# A minibinder for a PTS EIIB type-4 domain

The target is a PTS EIIB type-4 domain-containing protein from Lactobacillales.

Target sequence: MTVVGARIDNRLLHGIVATSWAPRSNANRVMVIDDEVADNPVEKQAMRLGRPTGMATSIISRRVALENFKKHKYDRQRVFIVSKTPEVFLDLINSGVKISELILGGTLTYEGAIKVTNRAYIKKEQLSVYQQILDKECTIISQYVPNDKKIDVSKFIKRSE

Starting binder: SSAYDALRRITLRLQERLEEDGVGDDDDGEDDGDDAAEMYRNLDKIPKDEVKKMARYVIGRLSDPDDFRAATRAYEQLQ

Structure prediction before any mutation:
Amino acid sequence: MTVVGARIDNRLLHGIVATSWAPRSNANRVMVIDDEVADNPVEKQAMRLGRPTGMATSIISRRVALENFKKHKYDRQRVFIVSKTPEVFLDLINSGVKISELILGGTLTYEGAIKVTNRAYIKKEQLSVYQQILDKECTIISQYVPNDKKIDVSKFIKRSE
Amino acid sequence: SSAYDALRRITLRLQERLEEDGVGDDDDGEDDGDDAAEMYRNLDKIPKDEVKKMARYVIGRLSDPDDFRAATRAYEQLQ
Repeated sequence: MTVVGARIDNRLLHGIVATSWAPRSNANRVMVIDDEVADNPVEKQAMRLGRPTGMATSIISRRVALENFKKHKYDRQRVFIVSKTPEVFLDLINSGVKISELILGGTLTYEGAIKVTNRAYIKKEQLSVYQQILDKECTIISQYVPNDKKIDVSKFIKRSE
Repeated sequence: SSAYDALRRITLRLQERLEEDGVGDDDDGEDDGDDAAEMYRNLDKIPKDEVKKMARYVIGRLSDPDDFRAATRAYEQLQ
């Protein structure tokens, strides 16, 4: 499997991702998919300073990520992907990228959102996206740090029906 | 200011360590290590709110206690 980890995190490549999540997956590439950071030279370079030792780093737009996977650029690599939104992961899955598990790691708080944990919320307008991910044989769990108890996110998605 | 001096020193040291790893980032198609170091030498030419964002990323990755304290102090001074 090319993708060895997938995580939603509003802080993208921050400390817990760089020191725990990406290394624990045995990745040799950490991939940040975010249009804003990819187009901002200062943020991009600052984020690269935090890359895990010995691990290549991609900081790219959604479009570039989809194109690169379509070209099979990462077929011989072990990629950990982090992004702010579930839409990115659904796009990857629909394009043929195999992702078996998605971690809802951290989000902003939103008015009226479904609370999964103190750090992880689901916007009601994104429920369809999460359901489509589940329908593609991708499990969704919530953990902030690897030692946290795994919370099955599907319970929160189906109950909102 | 002393906040910019501390961040400049820390970011340049981190950049040097990254370059010593020899791990490239080929999928962007560019090798711009010189551009990164030049940016860190000239932090005073970057908007303050972007320097604050950079400081937050740096703090989260520091293992040296002296650097961590210096970066945290610099971040607070930029508030």

Every structure and binding outcome here is a computed prediction, not a measurement.

## Around the target's L49 and V42

Problem 1. Would the binder mutations L18M and D25L disrupt binding?

Solution. No, predicted binding looks undisturbed, so the starting binder remains the reference, the best design so far. In helix 1, M18 keeps leucine's contact and backbone hydrogen bond with target R51 but loses target L49. In the loop, L25 rests against target R48, which aspartate only grazes. The loss and gain may offset each other.

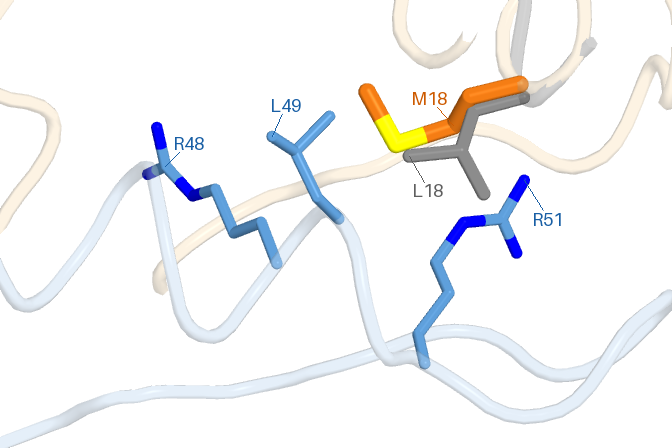
L18M beside target R48, L49 and R51, with the old side chain gray, the new one orange and target residues blue. The close-ups each come from a single predicted structure, whose polar contacts are dashed; the discussion ignores those that don't recur across predictions.

Problem 2. How do Q15V and I46W look for binding?

Solution. Poor; predicted binding deteriorates. In the reference, binder Q15 brushes target L49, and loop residue I46 sits against target V42. The variant cannot be placed reliably, so its contacts offer no explanation.

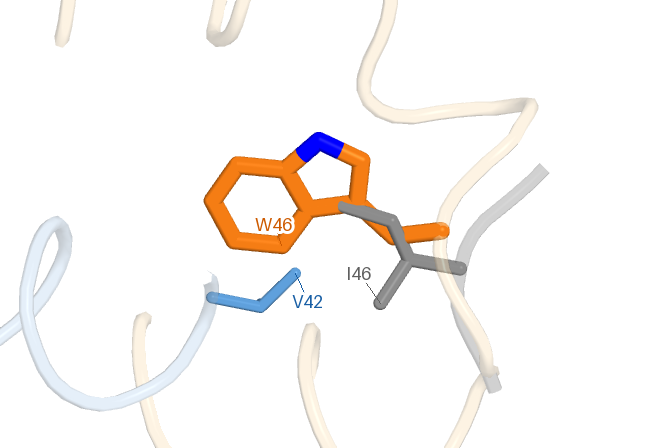
I46W near target V42.

Problem 3. Any binding penalty from D25A and I46F?

Solution. None is predicted, and no bonus either, so neither is kept. Binder D25 has little contact to lose, and F46 meets target V42 as isoleucine does, suggesting that an aromatic ring fits here. Elsewhere, the binder gains packing against target T53 and R51 but loses a hydrogen bond to target Q45.

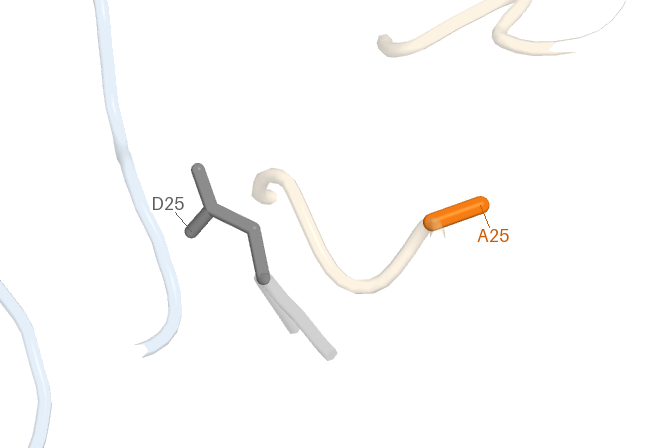
D25A, with the old binder laid onto the new pose and no target residue close enough to draw.

## Around the target's G50, Q45 and R51

Problem 4. After D32Y and R61Q, does binding go down?

Solution. No, it is predicted to go up, and this variant becomes the reference. Binder Y32 trades a hydrogen bond to target Q45 for packing against Q45 and R48. In helix 3, R61 hydrogen-bonds to the target backbone at L13 and G50, whereas Q61 reaches it at A46, M47 and G50. A shorter, neutral amide may suit this site, though the trial cannot separate the two mutations.

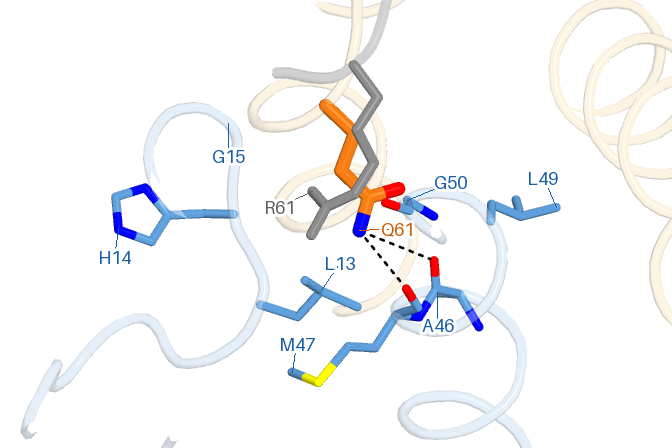
R61Q among target L13, H14, A46, M47 and G50.

Problem 5. Would Y32D and D34V disrupt binding?

Solution. No, they enhance modelled binding, and both carry forward. The restored binder D32 only skims the target, while V34 packs against target Q45, where D34 has no lasting contact. Valine may replace some of the packing that tyrosine supplies. The reference now differs from the start only by D34V and R61Q, so its advantage does not require Y32.

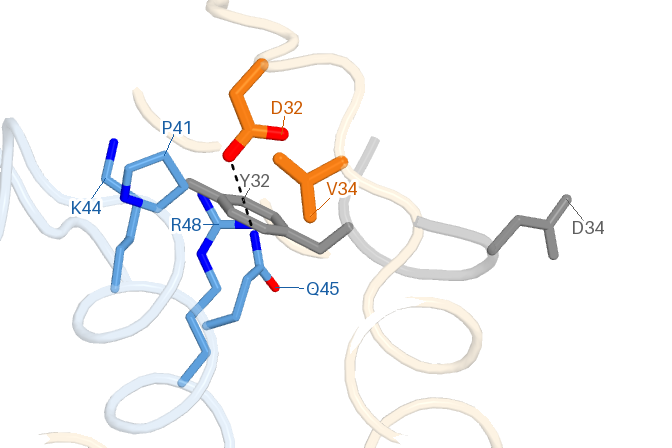
Y32D and D34V near target P41, K44, Q45 and R48, with the old binder laid onto the new pose.

Problem 6. How do L18R and D25L look for binding?

Solution. Poor; computed binding weakens, and the reference stands. Binder L18 lies against target R48, L49 and R51, but R18 retains only R51, bringing two positive charges together. Binder D25 forms a salt bridge with target R51 in this reference, and leucine removes it. D25L may therefore cost more than in the first trial, where there is no such bridge to lose.

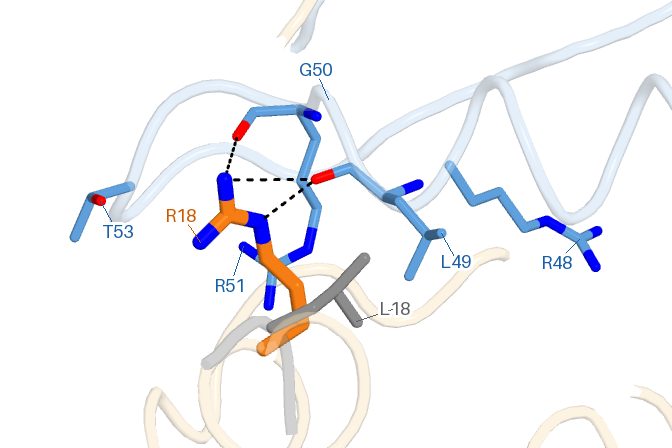
L18R beside target R48, L49 and R51.

## Helix 2 and the target's Q45

Problem 7. Any binding penalty from Y40M?

Solution. Yes, a predicted penalty, so tyrosine stays. Binder Y40 lies against target Q45 and L49 and hydrogen-bonds to the target backbone at Q45 and A46. Methionine keeps only the L49 contact. This single mutation removes both ring and hydroxyl, so either could account for the loss.

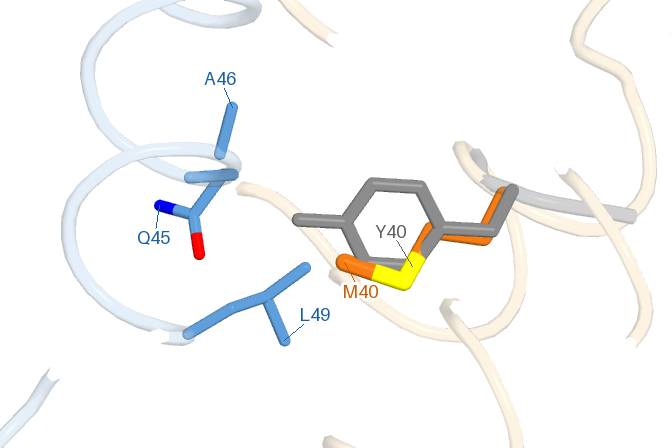
Y40M beside target Q45, A46 and L49.

Problem 8. After D25H and M39L, does binding go down?

Solution. Yes, it goes down in the prediction, and both are dropped. Binder L39 touches target V42 and Q45 just as methionine does, whereas H25 gives up the salt bridge to target R51. The missing charge pair is the more visible explanation, although leucine's branched shape could also matter.

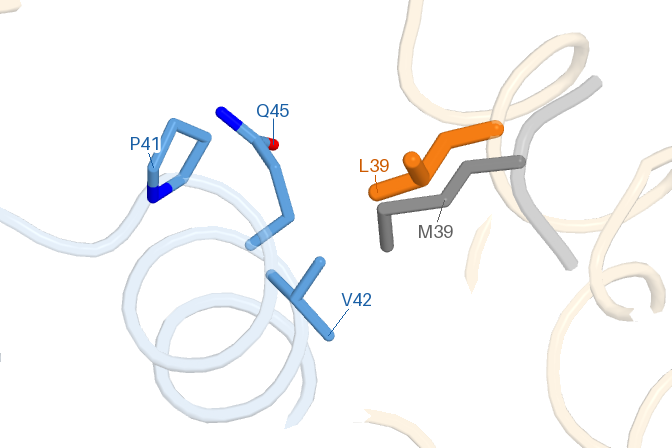
M39L near target P41, V42 and Q45.

## Helices 1 and 3 around the target's L49 and G50

Problem 9. Would L18A and Q61M disrupt binding?

Solution. Yes, modelled binding suffers, and the reference is unchanged. Binder A18 keeps the backbone hydrogen bond to target R51 but loses all of leucine's packing. Binder M61 still touches target G50, without glutamine's contact with target H14 or its hydrogen bond to the L13 backbone. Lost bulk at one site and lost polarity at the other may both contribute.

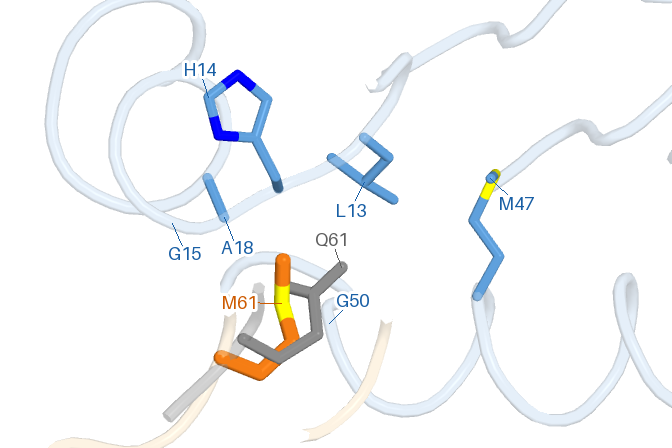
Q61M near target L13, H14 and G50.

Problem 10. How do T11F and A36T look for binding?

Solution. Very poor; predicted binding deteriorates sharply, and neither is kept. Each binder position retains its target partner, L49 for F11 and Q45 for T36. However, binder L14 and Q15 lose target L49, and binder L18 loses target R48. The bulky ring may hold the rest of helix 1 away, though threonine could also crowd helix 2.

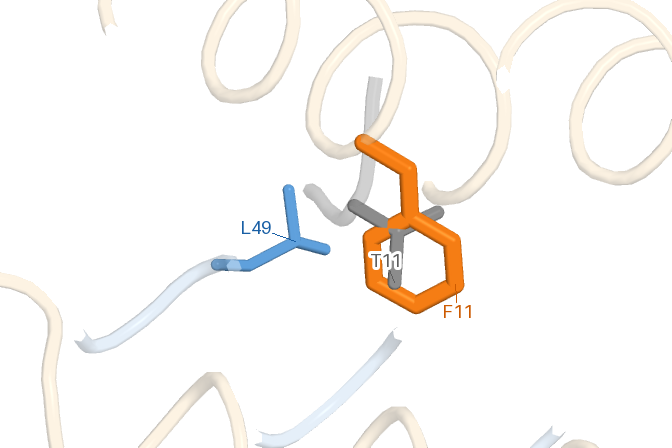
T11F against target L49.

Problem 11. Any binding penalty from V23Y and Q61N?

Solution. None is computed, and no bonus either, so the reference holds. Binder Y23 keeps valine's contact with target G54 and adds target M55 and a backbone hydrogen bond to R51. Binder N61 still touches target H14 and G50, while its hydrogen bond shifts along the target backbone from L13 to G15. The shorter amide may do much the same job as glutamine.

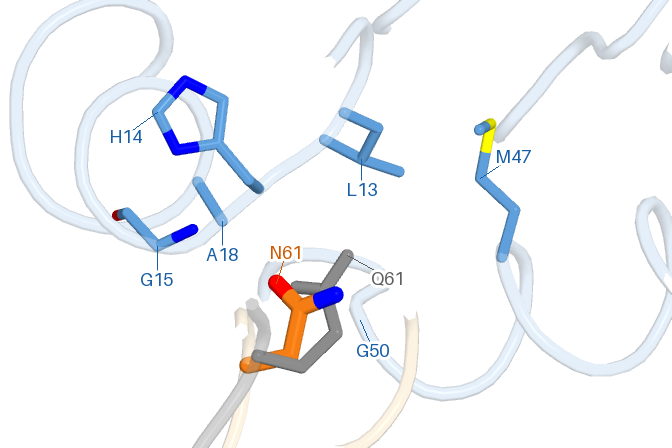
Q61N near target L13, H14, G15 and G50.

Problem 12. After Q15M and L18Q, does binding go down?

Solution. Yes, it is expected to fall, and both are set aside. Binder M15 loosens glutamine's contact with target L49. Binder Q18 gains hydrogen bonds to the target backbone at R48 and L49 but loses leucine's packing against R48. Polar groups must shed water to enter an interface, and these new bonds may not repay that cost. Helix 3 also loses hydrogen bonds to target N40 and E43.

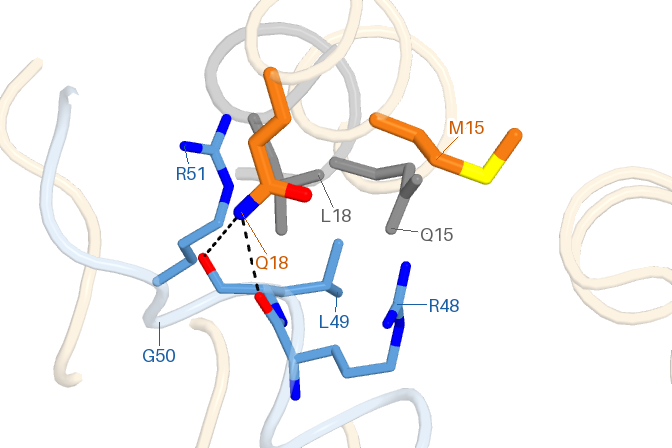
L18Q and Q15M beside target R48, L49, G50 and R51.

## The acidic loop and the target's basic residues

Problem 13. Would G29E and Y40F disrupt binding?

Solution. No, they enhance predicted binding, and both join the reference. Binder G29 merely brushes target K73. E29 forms salt bridges with target K44 and R48, lies along the target strand from S58 to I60, and hydrogen-bonds to the I59 backbone. That network plausibly helps, although G29E is not tested alone.

Binder F40 loses tyrosine's hydrogen bonds but still meets target Q45 and L49. Taken with Y40M, this suggests that the ring matters more than the hydroxyl.

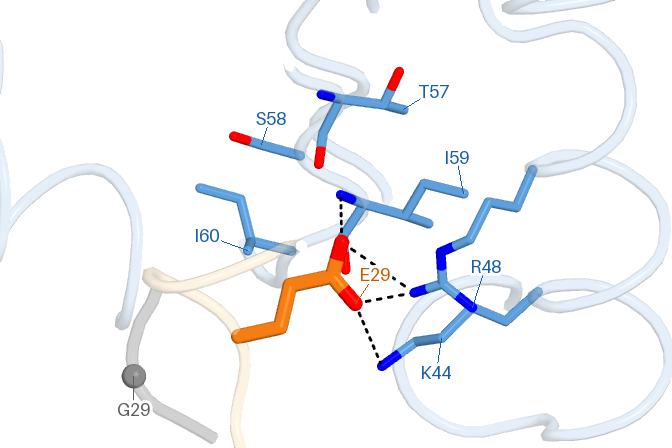
G29E near target K44, R48, S58, I59 and I60, with the old binder laid onto the new pose.

Problem 14. How do E30D and M39V look for binding?

Solution. Very poor; modelled binding drops steeply, so the reference stays. Binder D30 pairs with target R48 and contacts I59 and I60, in place of glutamate's salt bridge to target R63. Nearby, binder D28 loses its links to target R29, S58 and K73. Binder V39 keeps target V42 but loses P41 and Q45. Both mutations preserve chemical class while shortening the side chain, so reach may matter at either site.

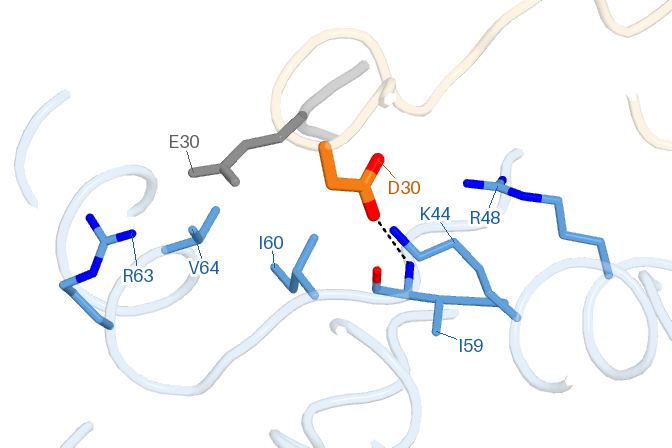
E30D near target R48, I59, I60 and R63.

Problem 15. Any binding penalty from L18R and D32E?

Solution. Yes, a penalty is predicted, and neither carries forward. Binder R18 loses leucine's contact with target L49 and puts a positive charge beside target R48 and R51. Binder position 32 goes from faint contact to nothing steady. Both trials containing L18R fare worse, which points to charge repulsion without isolating it.

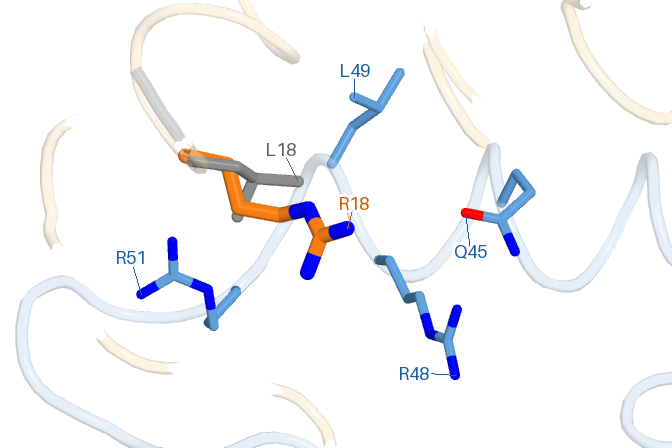
L18R near target Q45, R48, L49 and R51.

Problem 16. After D21I and D28W, does binding go down?

Solution. Yes, predicted binding goes far down, and both aspartates stay. In the reference, binder D21 forms a salt bridge with target R51 and a hydrogen bond to the G54 backbone. Binder D28 pairs with target R29 and hydrogen-bonds to target S58 and Y74. Neither replacement can form a salt bridge, a likely cost, but the variant's placement is too uncertain to show its contacts.

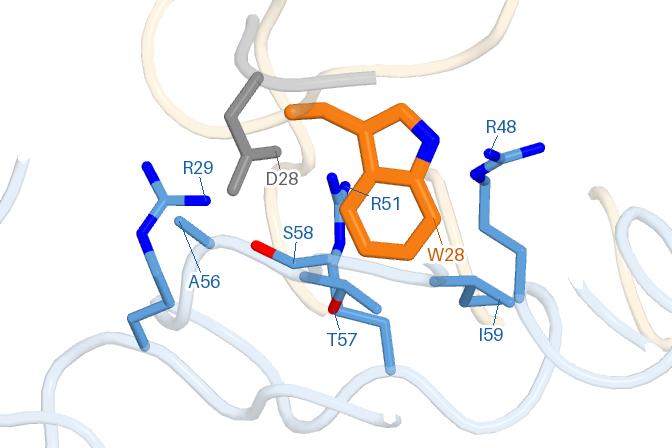
D28W near target R29, T57 and S58, with the variant laid onto the earlier design's pose.

## Helix 3 and the target's E43

Problem 17. Would Y57I disrupt binding?

Solution. No, it enhances computed binding and gives a new reference. Binder I57 keeps tyrosine's packing against target E43, A46 and M47 while giving up the hydrogen bond to E43. Binder M54 also gains contact with target V42. The improvement belongs to this mutation alone, perhaps because a compact nonpolar side chain lets helix 3 settle more snugly.

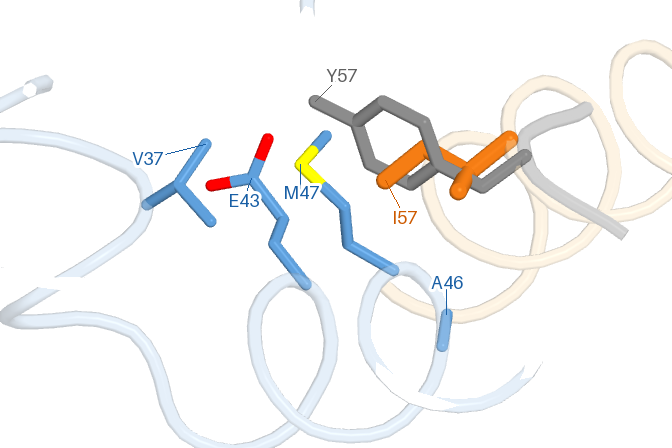
Y57I beside target V37, E43, A46 and M47.

Problem 18. How do K53E and Q61R look for binding?

Solution. Very poor; predicted binding deteriorates greatly, and both are rejected. Binder E53 still touches target E43, but now with a like charge. Binder R61 trades glutamine's hydrogen bonds to the target backbone at L13, A46 and M47 for a bond at G50. Binder E29 also loses its bridge to target R48 and its bond to the I59 backbone. Repulsion and arginine's bulk may both unsettle the interface.

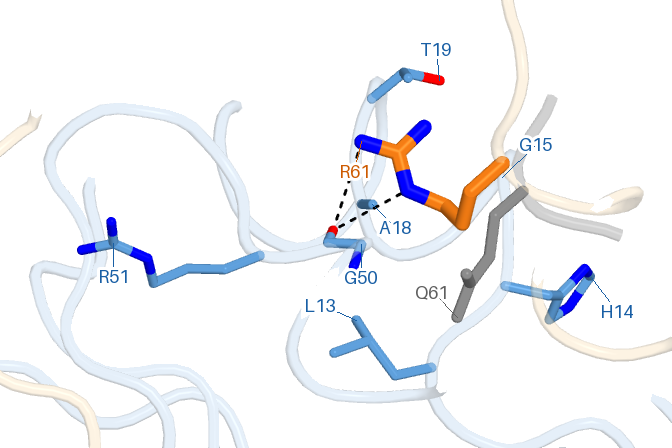
Q61R near target L13, H14, A18 and G50.

## What this target wants from a binder

The best design comes from trial 17 and carries G29E, D34V, Y40F, Y57I and R61Q. It is predicted to bind far better than the start, with a confidently modelled interface.

Final binder: SSAYDALRRITLRLQERLEEDGVGDDDDEEDDGVDAAEMFRNLDKIPKDEVKKMARIVIGQLSDPDDFRAATRAYEQLQ

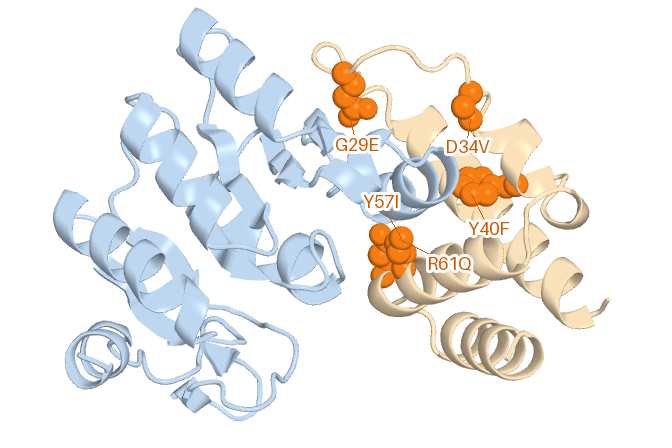
The final complex, with the target pale blue, the binder pale orange and side chains that differ from the start as orange spheres.

The predictions favor nonpolar side chains along the target helix from P41 to G50: leucine at binder position 18, valine at 34, methionine at 39, an aromatic ring at 40 and isoleucine at 57, supported by binder L14, I46 and M54. At binder position 61, they favor a neutral amide that can hydrogen-bond to the target backbone.

They also favor acidic residues facing the target's positive charges. Binder D21 pairs with target R51, binder D27 and D28 with target R29, binder E29 with target K44 and R48, and binder E30 with target R63.

Most warnings come from paired mutations, so individual blame is uncertain. The predictions disfavor like charges, whether arginine at binder position 18 or glutamate at 53. They also disfavor designs that shrink L18 or make it polar, enlarge T11 and A36, shorten E30 and M39, or replace the binder's salt-bridging aspartates with uncharged side chains.